# Mutational analysis of a nanobody designed against a DUF2185 domain-containing protein

The target was a DUF2185 domain-containing protein, of which the sequence used may represent a single domain. All structures and binding effects described here were computed, and none was measured.

Target sequence: MQFSHISAEQGQWIASACSSADPSTVVAQVPVGYERYVRILHPALDENDQLVSWGTVAKSRNHIITAADLFETVAGLDAQGDPVEEDAWVDTDLPLDQLPEDQWQSLIDTLTVDETEDQKYVVGLWAGYAFIEGGERIQIEQEPDPTLSDEENREAYETALAHAQKPAFGPEVLNSAPLELGGGYRNYHLFEADAQFLAEPLWAQTADGAQRQRPALAFSADHRWMLSTEPYDDCTILGGPASLIEAVLKNPNLETIEVGQFTRIGHSNE

Starting nanobody (VHH): DVQLVESGGGLVQPGGSLRLSCAASESIRRIRLLAWYRQGPGEQRELVAVISSSKNIEYADSVKGRFTISRDNAKNMVYLLMSNLRPEDTAVYYCNRYGGSPWGQGTQVTVSS

Predicted starting complex, target first:
């Protein structure tokens, strides 16, 4: 078994450590006390679905990326996505709200290269995903089949709807108390996983296909490192030993910037 | 400034379905979060669903399993497909940037009991 549900108590150390942190700080997402911290920047996409780095956008505007920058700042946009500079970069979508699969795999390979095959990890699935309780996609309707009666067509539609509304997990997950962060602002279901699942997650097969979202939370079972991706954010934050963070900073497949544990993302020091 | 115009509301019986549309005057590609809200008679406006630029979705608990939000960046459209409608879903529905203003006129949904 590549992953199995575990108690939210296995993540309580995160909730305890992060509960009083300023929400904009690194330590609101990844506990204080790691030797070093890094932001792993999510790429944007252009209209042709090609990845665009923050560095490319910054260079076009002679902008030097700082550890606290949001992508909007790098691109010359306000928080609503409107241009506020004449040279604003408007040719891309905003960054993905998770790392692309190949970049995620490269990150996990870096984090796990020196660990034994029997090492276990804790992964957190954000409870806000619609597929968990069902109903993410119910827009499945084709034209009625003219070879069927009206009753048969209604039954076919209702069967398809019921399938799309089917929960991805059984009662052992759905009825369990999730890990609550930020006083319940973000809730997570926790699982113990091996390195293979961590690198290539597959949570469920649903009516919308394979659900492969990268874990919003992940940490080694001994808490040696931890990463967090806040839903809708433009980066993944990792805390860990100095040598591990150095290896991530040097990974040529990732765009990274080192941060301090008290860095306030999206704010400037004035 | 992008303007967002809601449509598709109407009168429907309990258990029925409606599809709401939201047309944007400009590109929505740069808008990180788009949302549907609703406001019932005498109530405050409440969040119904949020969709990110990467199409990650969050729903209010009261509509999970019944409503589906989507966005079409190429057509500058946001949609809300509502099914299994209940009288308590009666409200004016608004489309906006998450946390944004100003508000459009909205579109009235009435579920008669």
């Amino acid at each position: 078994m590549q992953f199995s549900h575990i108690s939210a108590e296995q993540g309580q150390w995160i909730a305890s450590a992060c509960s009083s942190a300023d929400p904009s700080t690194v330590v609101a997402q990844v506990p204080v006390g790691y030797e070093r911290y890094v932001r792993i920047l999510h790429p944007a996409l252009d209209e042709n679905d090609q990845l665009v780095s923050w560095g490319t956008v910054a260079k076009s505007r002679n902008h030097i990326i700082t550890a606290a920058d949001l992508f909007e700042t790098v691109a010359g946009l306000d928080a609503q996505g409107d241009p506020v500079e004449e040279d604003a970069w408007v040719d891309t979508d905003l960054p993905l709200d998770q790392l692309p699969e190949d970049q995620w795999q490269s990150l996990i390979d870096t984090l796990t290269v020196d660990e034994t095959e029997d090492q276990k990890y804790v992964v957190g699935l954000w409870a806000g995903y619609a597929f968990i309780e069902g109903g993410e996609r119910i827009q499945i309707e084709q034209e009625p089949d003219p070879t069927l009666s009206d009753e048969e067509n209604r039954e076919a539609y209702e069967t398809a709807l019921a399938h799309a509304q089917k929960p991805a997990f059984g009662p052992e997950v759905l009825n369990s108390a999730p890990l609550e962060l930020g006083g319940g602002y973000r809730n997570y279901h926790l699982f113990e996983a091996d390195a293979q699942f961590l690198a290539e997650p597959l949570w469920a097969q649903t009516a919308d296909g394979a659900q492969r979202q990268r874990p919003a939370l992940a940490f080694s079972a001994d808490h040696r490192w931890m990463l967090s991706t806040e839903p809708y954010d433009d980066c993944t934050i990792l805390g860990g030993p100095a040598s591990l963070i150095e290896a991530v900073l040097k990974n040529p497949n990732l765009e990274t910037i080192e941060v301090g544990q008290f860095t306030r993302i999206g704010h400037s020091n004035e | 400034d992008v303007q967002l115009v809601e449509s598709g509301g109407g009168l429907v019986q309990p258990g029925g379905s409606l599809r709401l549309s939201c047309a944007a005057s400009e590109s929505i590609r740069r808008i990180r979060l788009l949302a549907w809200y609703r406001q019932g008679p005498g109530e405050q406006r409440e969040l119904v669903a949020v969709i990110s630029s990467s199409k990650n979705i969050e729903y209010a608990d009261s509509v999970k399993g019944r409503f589906t939000i989507s966005r079409d960046n190429a057509k500058n459209m946001v949609y809300l497909l509502m099914s299994n409608l209940r009288p308590e879903d009666t409200a004016v529905y608004y489309c906006n940037r998450y946390g944004g203003s100003p508000w459009g006129q909205g579109t009235q949904v009435t579920v008669s009991s």

The site comprised acidic loops carrying target D82, D93 and D97, together with nearby W126, R186 and Y232. The nanobody faced it with an arginine-rich CDR1, a polar CDR2 and part of CDR3. Numbering is sequential along each chain and follows no antibody scheme. Each design was compared with its parent, the best design up to that point.

## 1. R32K/V50I/S54D

The R32K/V50I/S54D design was predicted to improve binding. In CDR1, R32 had formed a salt bridge with target E72. The shorter K32 paired with target D97 instead and added a hydrogen bond to the backbone of target P95. In CDR2, D54 kept the serine's hydrogen bond to the target D97 backbone and rested against target L96, although it brought like charges together. I50, like the valine, only grazed target Y232. The new lysine pairing may have offset the repulsion, but no mutation was tested alone. This design became the parent.

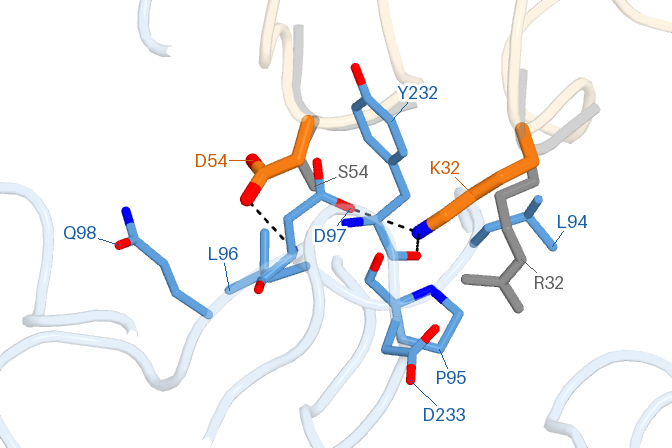
R32K and S54D near target P95, L96, D97 and Y232, with old side chains in gray, new ones in orange and target residues in blue. Dashes in these pictures mark polar contacts in a single prediction; the text follows the consensus of the predictions, so the two can differ.

## 2. D54E/K55G

D54E/K55G came out behind in the prediction. E54 retained the backbone hydrogen bond to target D97, but also the charge repulsion. K55 had lain against target R137 and hydrogen-bonded to it through its backbone, whereas G55 made no lasting contact. The nanobody shifted on the target, possibly because glycine loosened CDR2, and the parent was retained.

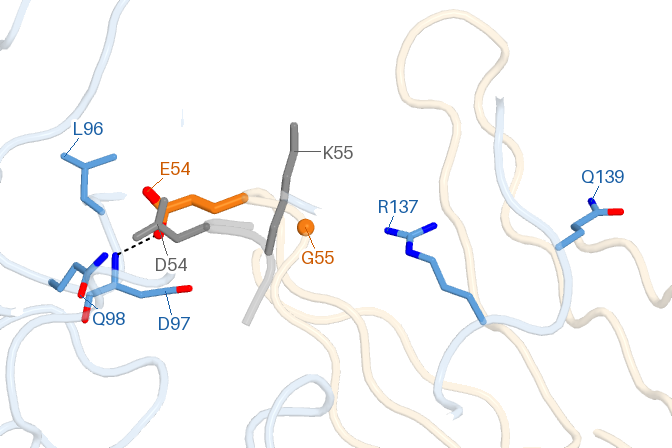
D54E and K55G beside target L96, D97 and R137.

## 3. R29M/I57V

For R29M/I57V, the predicted effect was strongly negative. In the parent, R29 in CDR1 formed a salt bridge with target D93, and I57 in CDR2 touched target A130 and R137. Methionine cannot supply the charge, and valine has less reach. The variant could not be placed reliably, so these explanations remained inferences.

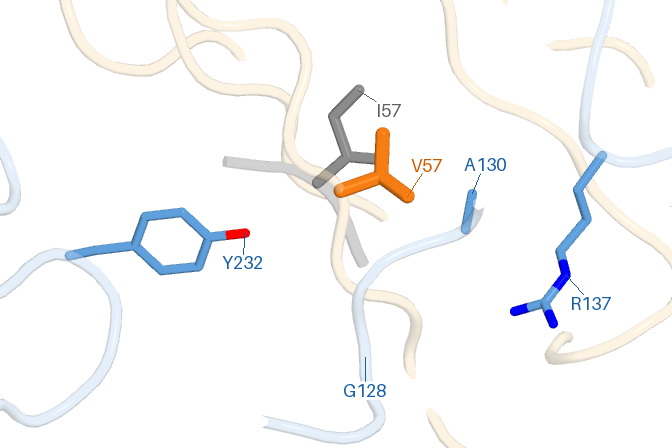
I57V near target A130 and R137.

## 4. L33Y/S52F

L33Y/S52F was predicted to impair binding severely. L33 in CDR1 and S52 in CDR2 had both rested against target Y232, with the serine also hydrogen-bonding to target D97. Phenylalanine lacks that hydroxyl, and the added rings may have crowded the space around the target tyrosine. No dependable model of the complex emerged.

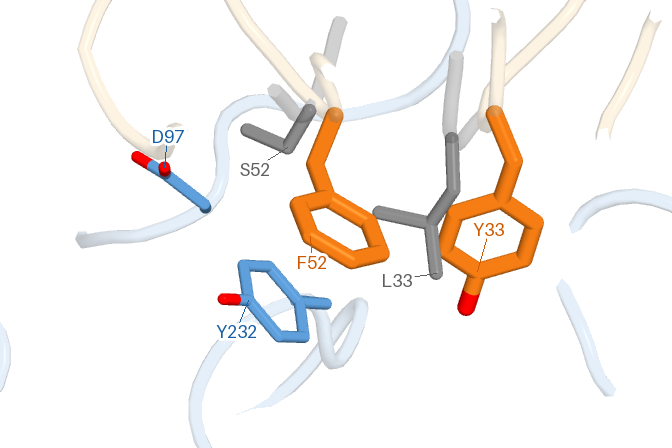
L33Y and S52F beside target D97 and Y232.

## 5. S52E/I57L

The prediction put S52E/I57L far behind the parent, with no well-defined binding mode. Glutamate replaced the serine's hydrogen-bond donor with a negative charge beside target D97, a likely source of repulsion. Leucine kept position 57 hydrophobic near target A130 and R137, and its contribution could not be separated.

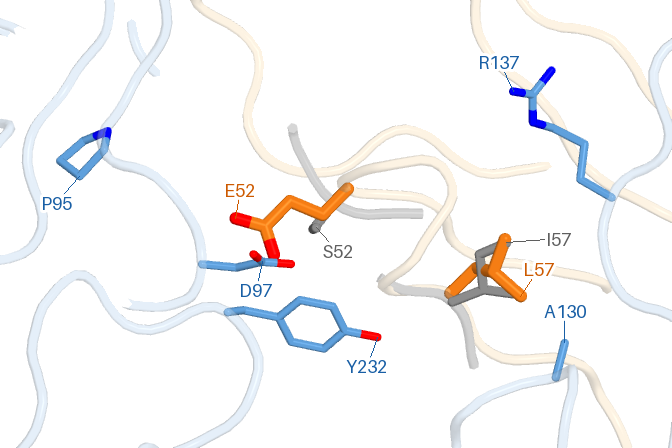
S52E and I57L among target D97, A130, R137 and Y232.

## 6. I57E/E58V

A large negative effect was predicted for I57E/E58V. E58 in CDR2 had formed a salt bridge with target R186, a hydrogen bond with target Y232 and a contact with target W126. Valine can make neither polar interaction. E57 might in principle have paired with target R137, but the model was too uncertain to show any such compensation.

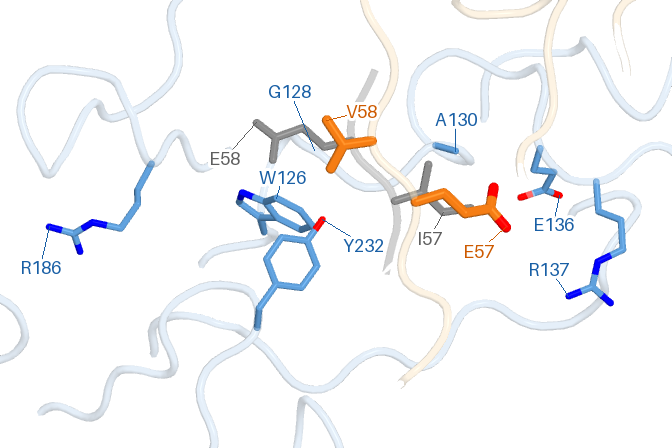
I57E and E58V near target W126, R137, R186 and Y232.

## 7. D54Q/K55E

D54Q/K55E was predicted to impair binding. Q54 removed the repulsion with target D97 and still touched target L96, but lost the hydrogen bond to the target backbone. E55 did not hold on to target R137 despite its complementary charge. K32 also lost its bonds to target P95 and D97. A better charge match on paper thus seemed not to repay the lost interactions.

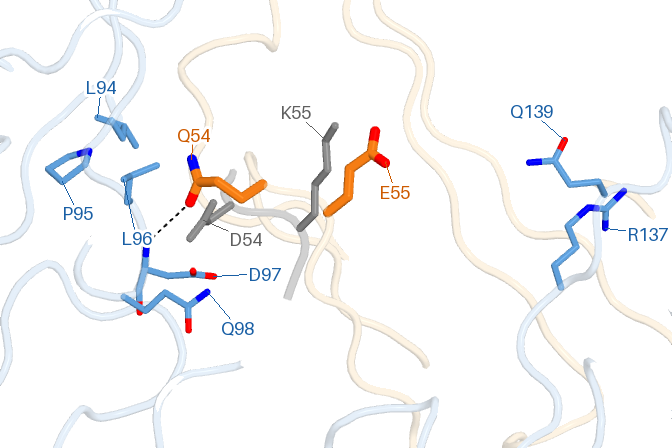
D54Q and K55E beside target L96, D97 and R137.

## 8. R29S/K32Y/I57Q

R29S/K32Y/I57Q fell well behind in the prediction and could not be positioned with confidence. It removed the positive charges through which R29 and K32 had paired with target D93 and D97, plausibly a heavy cost against acidic loops. Glutamine also made position 57 polar near target A130 and R137, with an effect that this combination could not resolve.

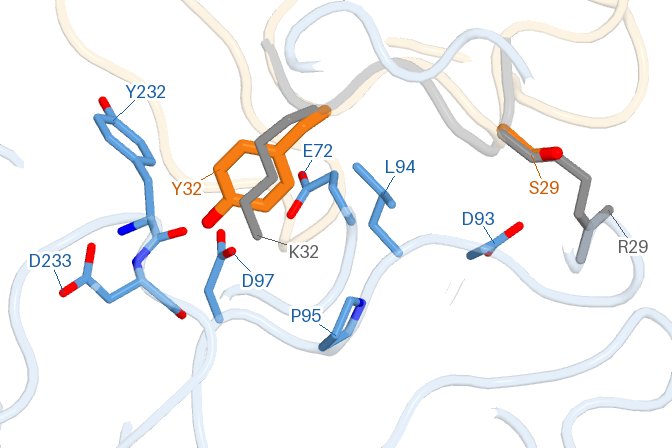
R29S and K32Y near target D93, D97 and Y232, with the variant laid onto the earlier design's pose.

## 9. R30H/N56A/R97T

The predicted effect of R30H/N56A/R97T was sharply negative, and the binding mode was unresolved. R30 in CDR1 had hydrogen-bonded to the target V90 backbone, and N56 in CDR2 to target D97. The nanobody's R97, in CDR3, had engaged target D82 and the backbone of target Q80. The shorter, largely uncharged replacements probably weakened all three attachment points.

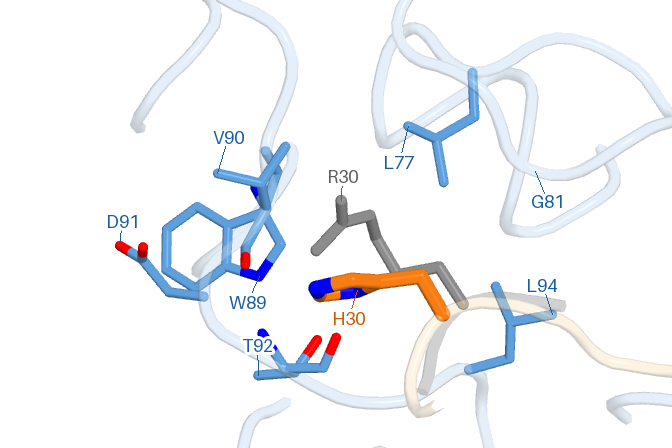
R30H near target L77, G81 and V90, with the variant laid onto the earlier design's pose.

## 10. R29K/L33V/G100S

R29K/L33V/G100S was predicted to impair binding greatly, and gave no trustworthy complex. Lysine kept the charge facing target D93, but lacks arginine's reach and broad hydrogen-bonding head. Valine offered less surface than L33 to target Y232, while G100 in CDR3 had made no persistent contact. The parent's contacts did not clearly explain so large a loss from these modest changes.

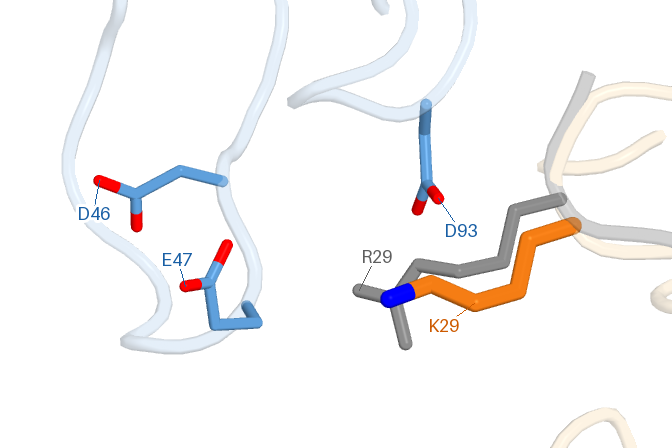
R29K beside target D46, E47 and D93.

## 11. S53N/I57Q

S53N/I57Q came out ahead in the prediction. S53 in CDR2 had only brushed target L94. The longer N53 lay against that residue and hydrogen-bonded to the backbone of target L94 and P95. Q57 kept contact with target R137 but left target A130. The new backbone bonds offered the likeliest explanation, although neither mutation was isolated. Because I57Q was tolerated here, the loss in design 8 more probably arose from its CDR1 mutations. This design became the parent.

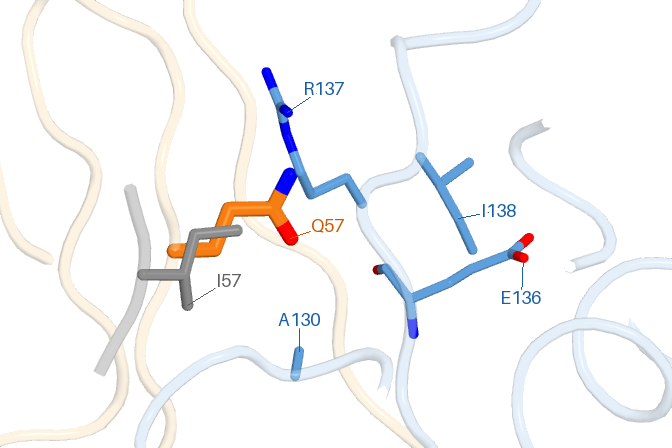
I57Q near target A130 and R137.

## 12. R29K/S52W/K55D

For R29K/S52W/K55D, the prediction was strongly negative and the placement unreliable. In this parent, R29 paired with target D93, touched target E47 and hydrogen-bonded to the target D46 backbone, an arrangement lysine may not reproduce. Tryptophan put a bulky ring where S52 had fitted between target D97 and Y232. K55 had been only marginally in contact with target R137, so its charge reversal was harder to interpret.

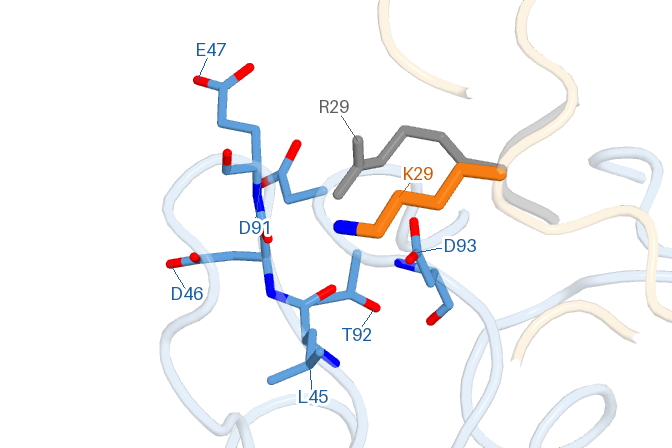
R29K near target D46, E47 and D93, with the variant laid onto the earlier design's pose.

## 13. N56L/Y98R

The predicted effect of N56L/Y98R was positive. N56 had hydrogen-bonded to target D97. L56 gave up that bond and settled among target D97, W126, Y129, P231 and Y232, a largely aromatic patch suited to a hydrophobic side chain. Alanine, tried in design 9, would have been too short to fill it. In CDR3, R98 hydrogen-bonded to target N269, which the tyrosine had scarcely reached. Elsewhere, E58 regained its salt bridge with target R186, while framework K64 lost one with target E133. Either mutation could have contributed, and both were carried forward.

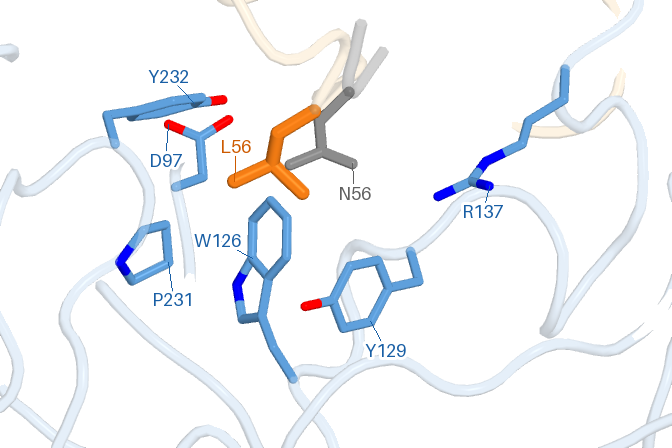
N56L among target D97, W126, Y129, P231 and Y232.

## 14. R29W/L33Y

R29W/L33Y was predicted to impair binding markedly. W29 touched target E47 and T92 but could not replace the salt bridge with target D93. Y33 gained hydrogen bonds to target D97 and the target Y232 backbone, yet the nanobody shifted and K32 lost its hold on target Y232. The larger ring may have displaced its neighbor, so that new bonds came at the expense of existing ones.

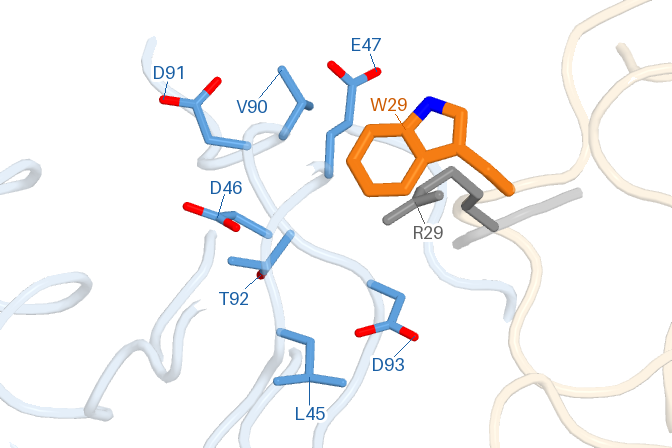
R29W near target E47, T92 and D93.

## 15. N53W/E58F

N53W/E58F came out far behind in the prediction. W53 lay against target L96 and Q98, without the asparagine's bonds to the backbone of target L94 and P95. F58 stayed in contact with target Y232 but lost the salt bridge with target R186. The nanobody moved, and R29 separated from target D93. Aromatic bulk appeared to be a poor substitute for these directional polar interactions.

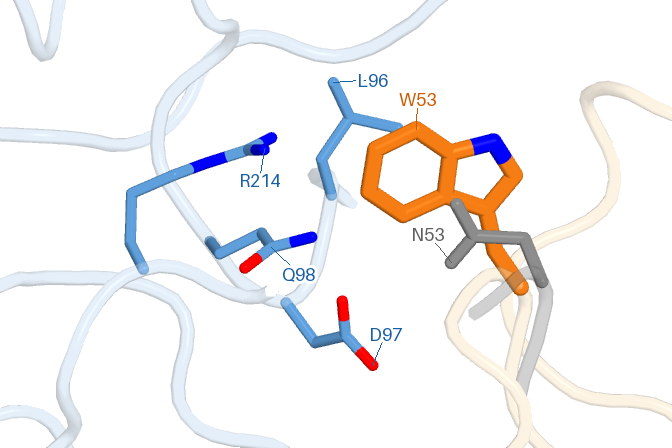
N53W near target L96 and Q98, with the old binder laid onto the new pose.

## 16. K32Q/E58D

K32Q/E58D had a strongly negative predicted effect and yielded no credible binding mode. Glutamine removed the charge with which K32 had paired with target D97. Aspartate kept the charge at position 58 but may have been too short to reach target R186 and Y232. Either change could have accounted for the loss.

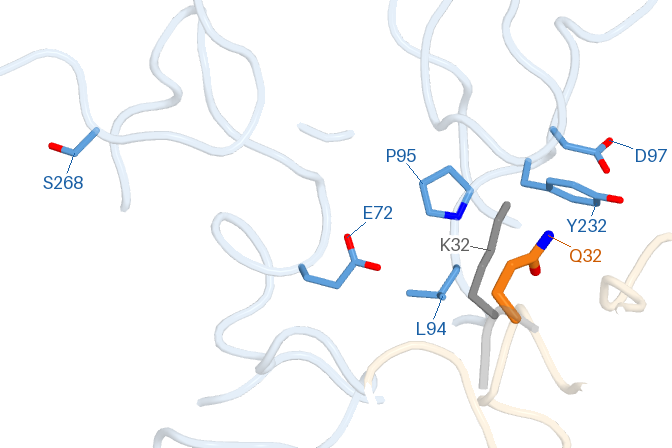
K32Q near target L94, D97 and Y232.

## Final design and requirements of the site

Design 13 was the best overall, carrying R32K/V50I/S53N/S54D/N56L/I57Q/Y98R. It came out far ahead of the starting nanobody in the prediction, and its interface was modelled with confidence.

Final nanobody: DVQLVESGGGLVQPGGSLRLSCAASESIRRIKLLAWYRQGPGEQRELVAIISNDKLQEYADSVKGRFTISRDNAKNMVYLLMSNLRPEDTAVYYCNRRGGSPWGQGTQVTVSS

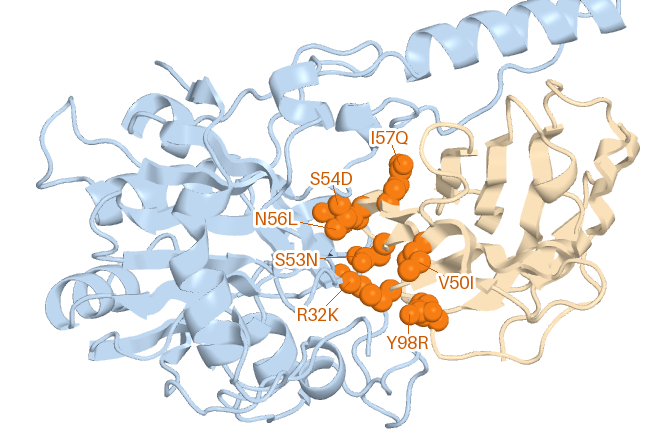
The final complex, with the target in pale blue, the nanobody in pale orange and side chains that differ from the start as orange spheres.

Since mutations were always combined, the preferences at individual positions remained inferences. The predictions favored positive charge toward the acidic loops, with binder R29, K32 and R97 pairing with target D93, D97 and D82, respectively. Binder R30 and R98 added hydrogen bonds to the target G81 backbone and target N269. In CDR2, they favored a small hydroxyl at position 52, asparagine at 53 and aspartate at 54, all bonding to the target's L94–D97 loop. They also favored leucine at 33 against target Y232, leucine at 56 in the aromatic patch, and glutamate at 58 reaching target R186. Position 57 accepted either isoleucine or glutamine.

The predictions disfavored every design that replaced binder R29, even with lysine, or that neutralized K32, altered E58 or changed D54 and K55 together. They likewise disfavored bulk or negative charge at position 52, and aromatic replacements at 29, 32, 33, 53 or 58. Overall, they favored preserving the salt bridges while adding backbone hydrogen bonds and hydrophobic contact where the target had room.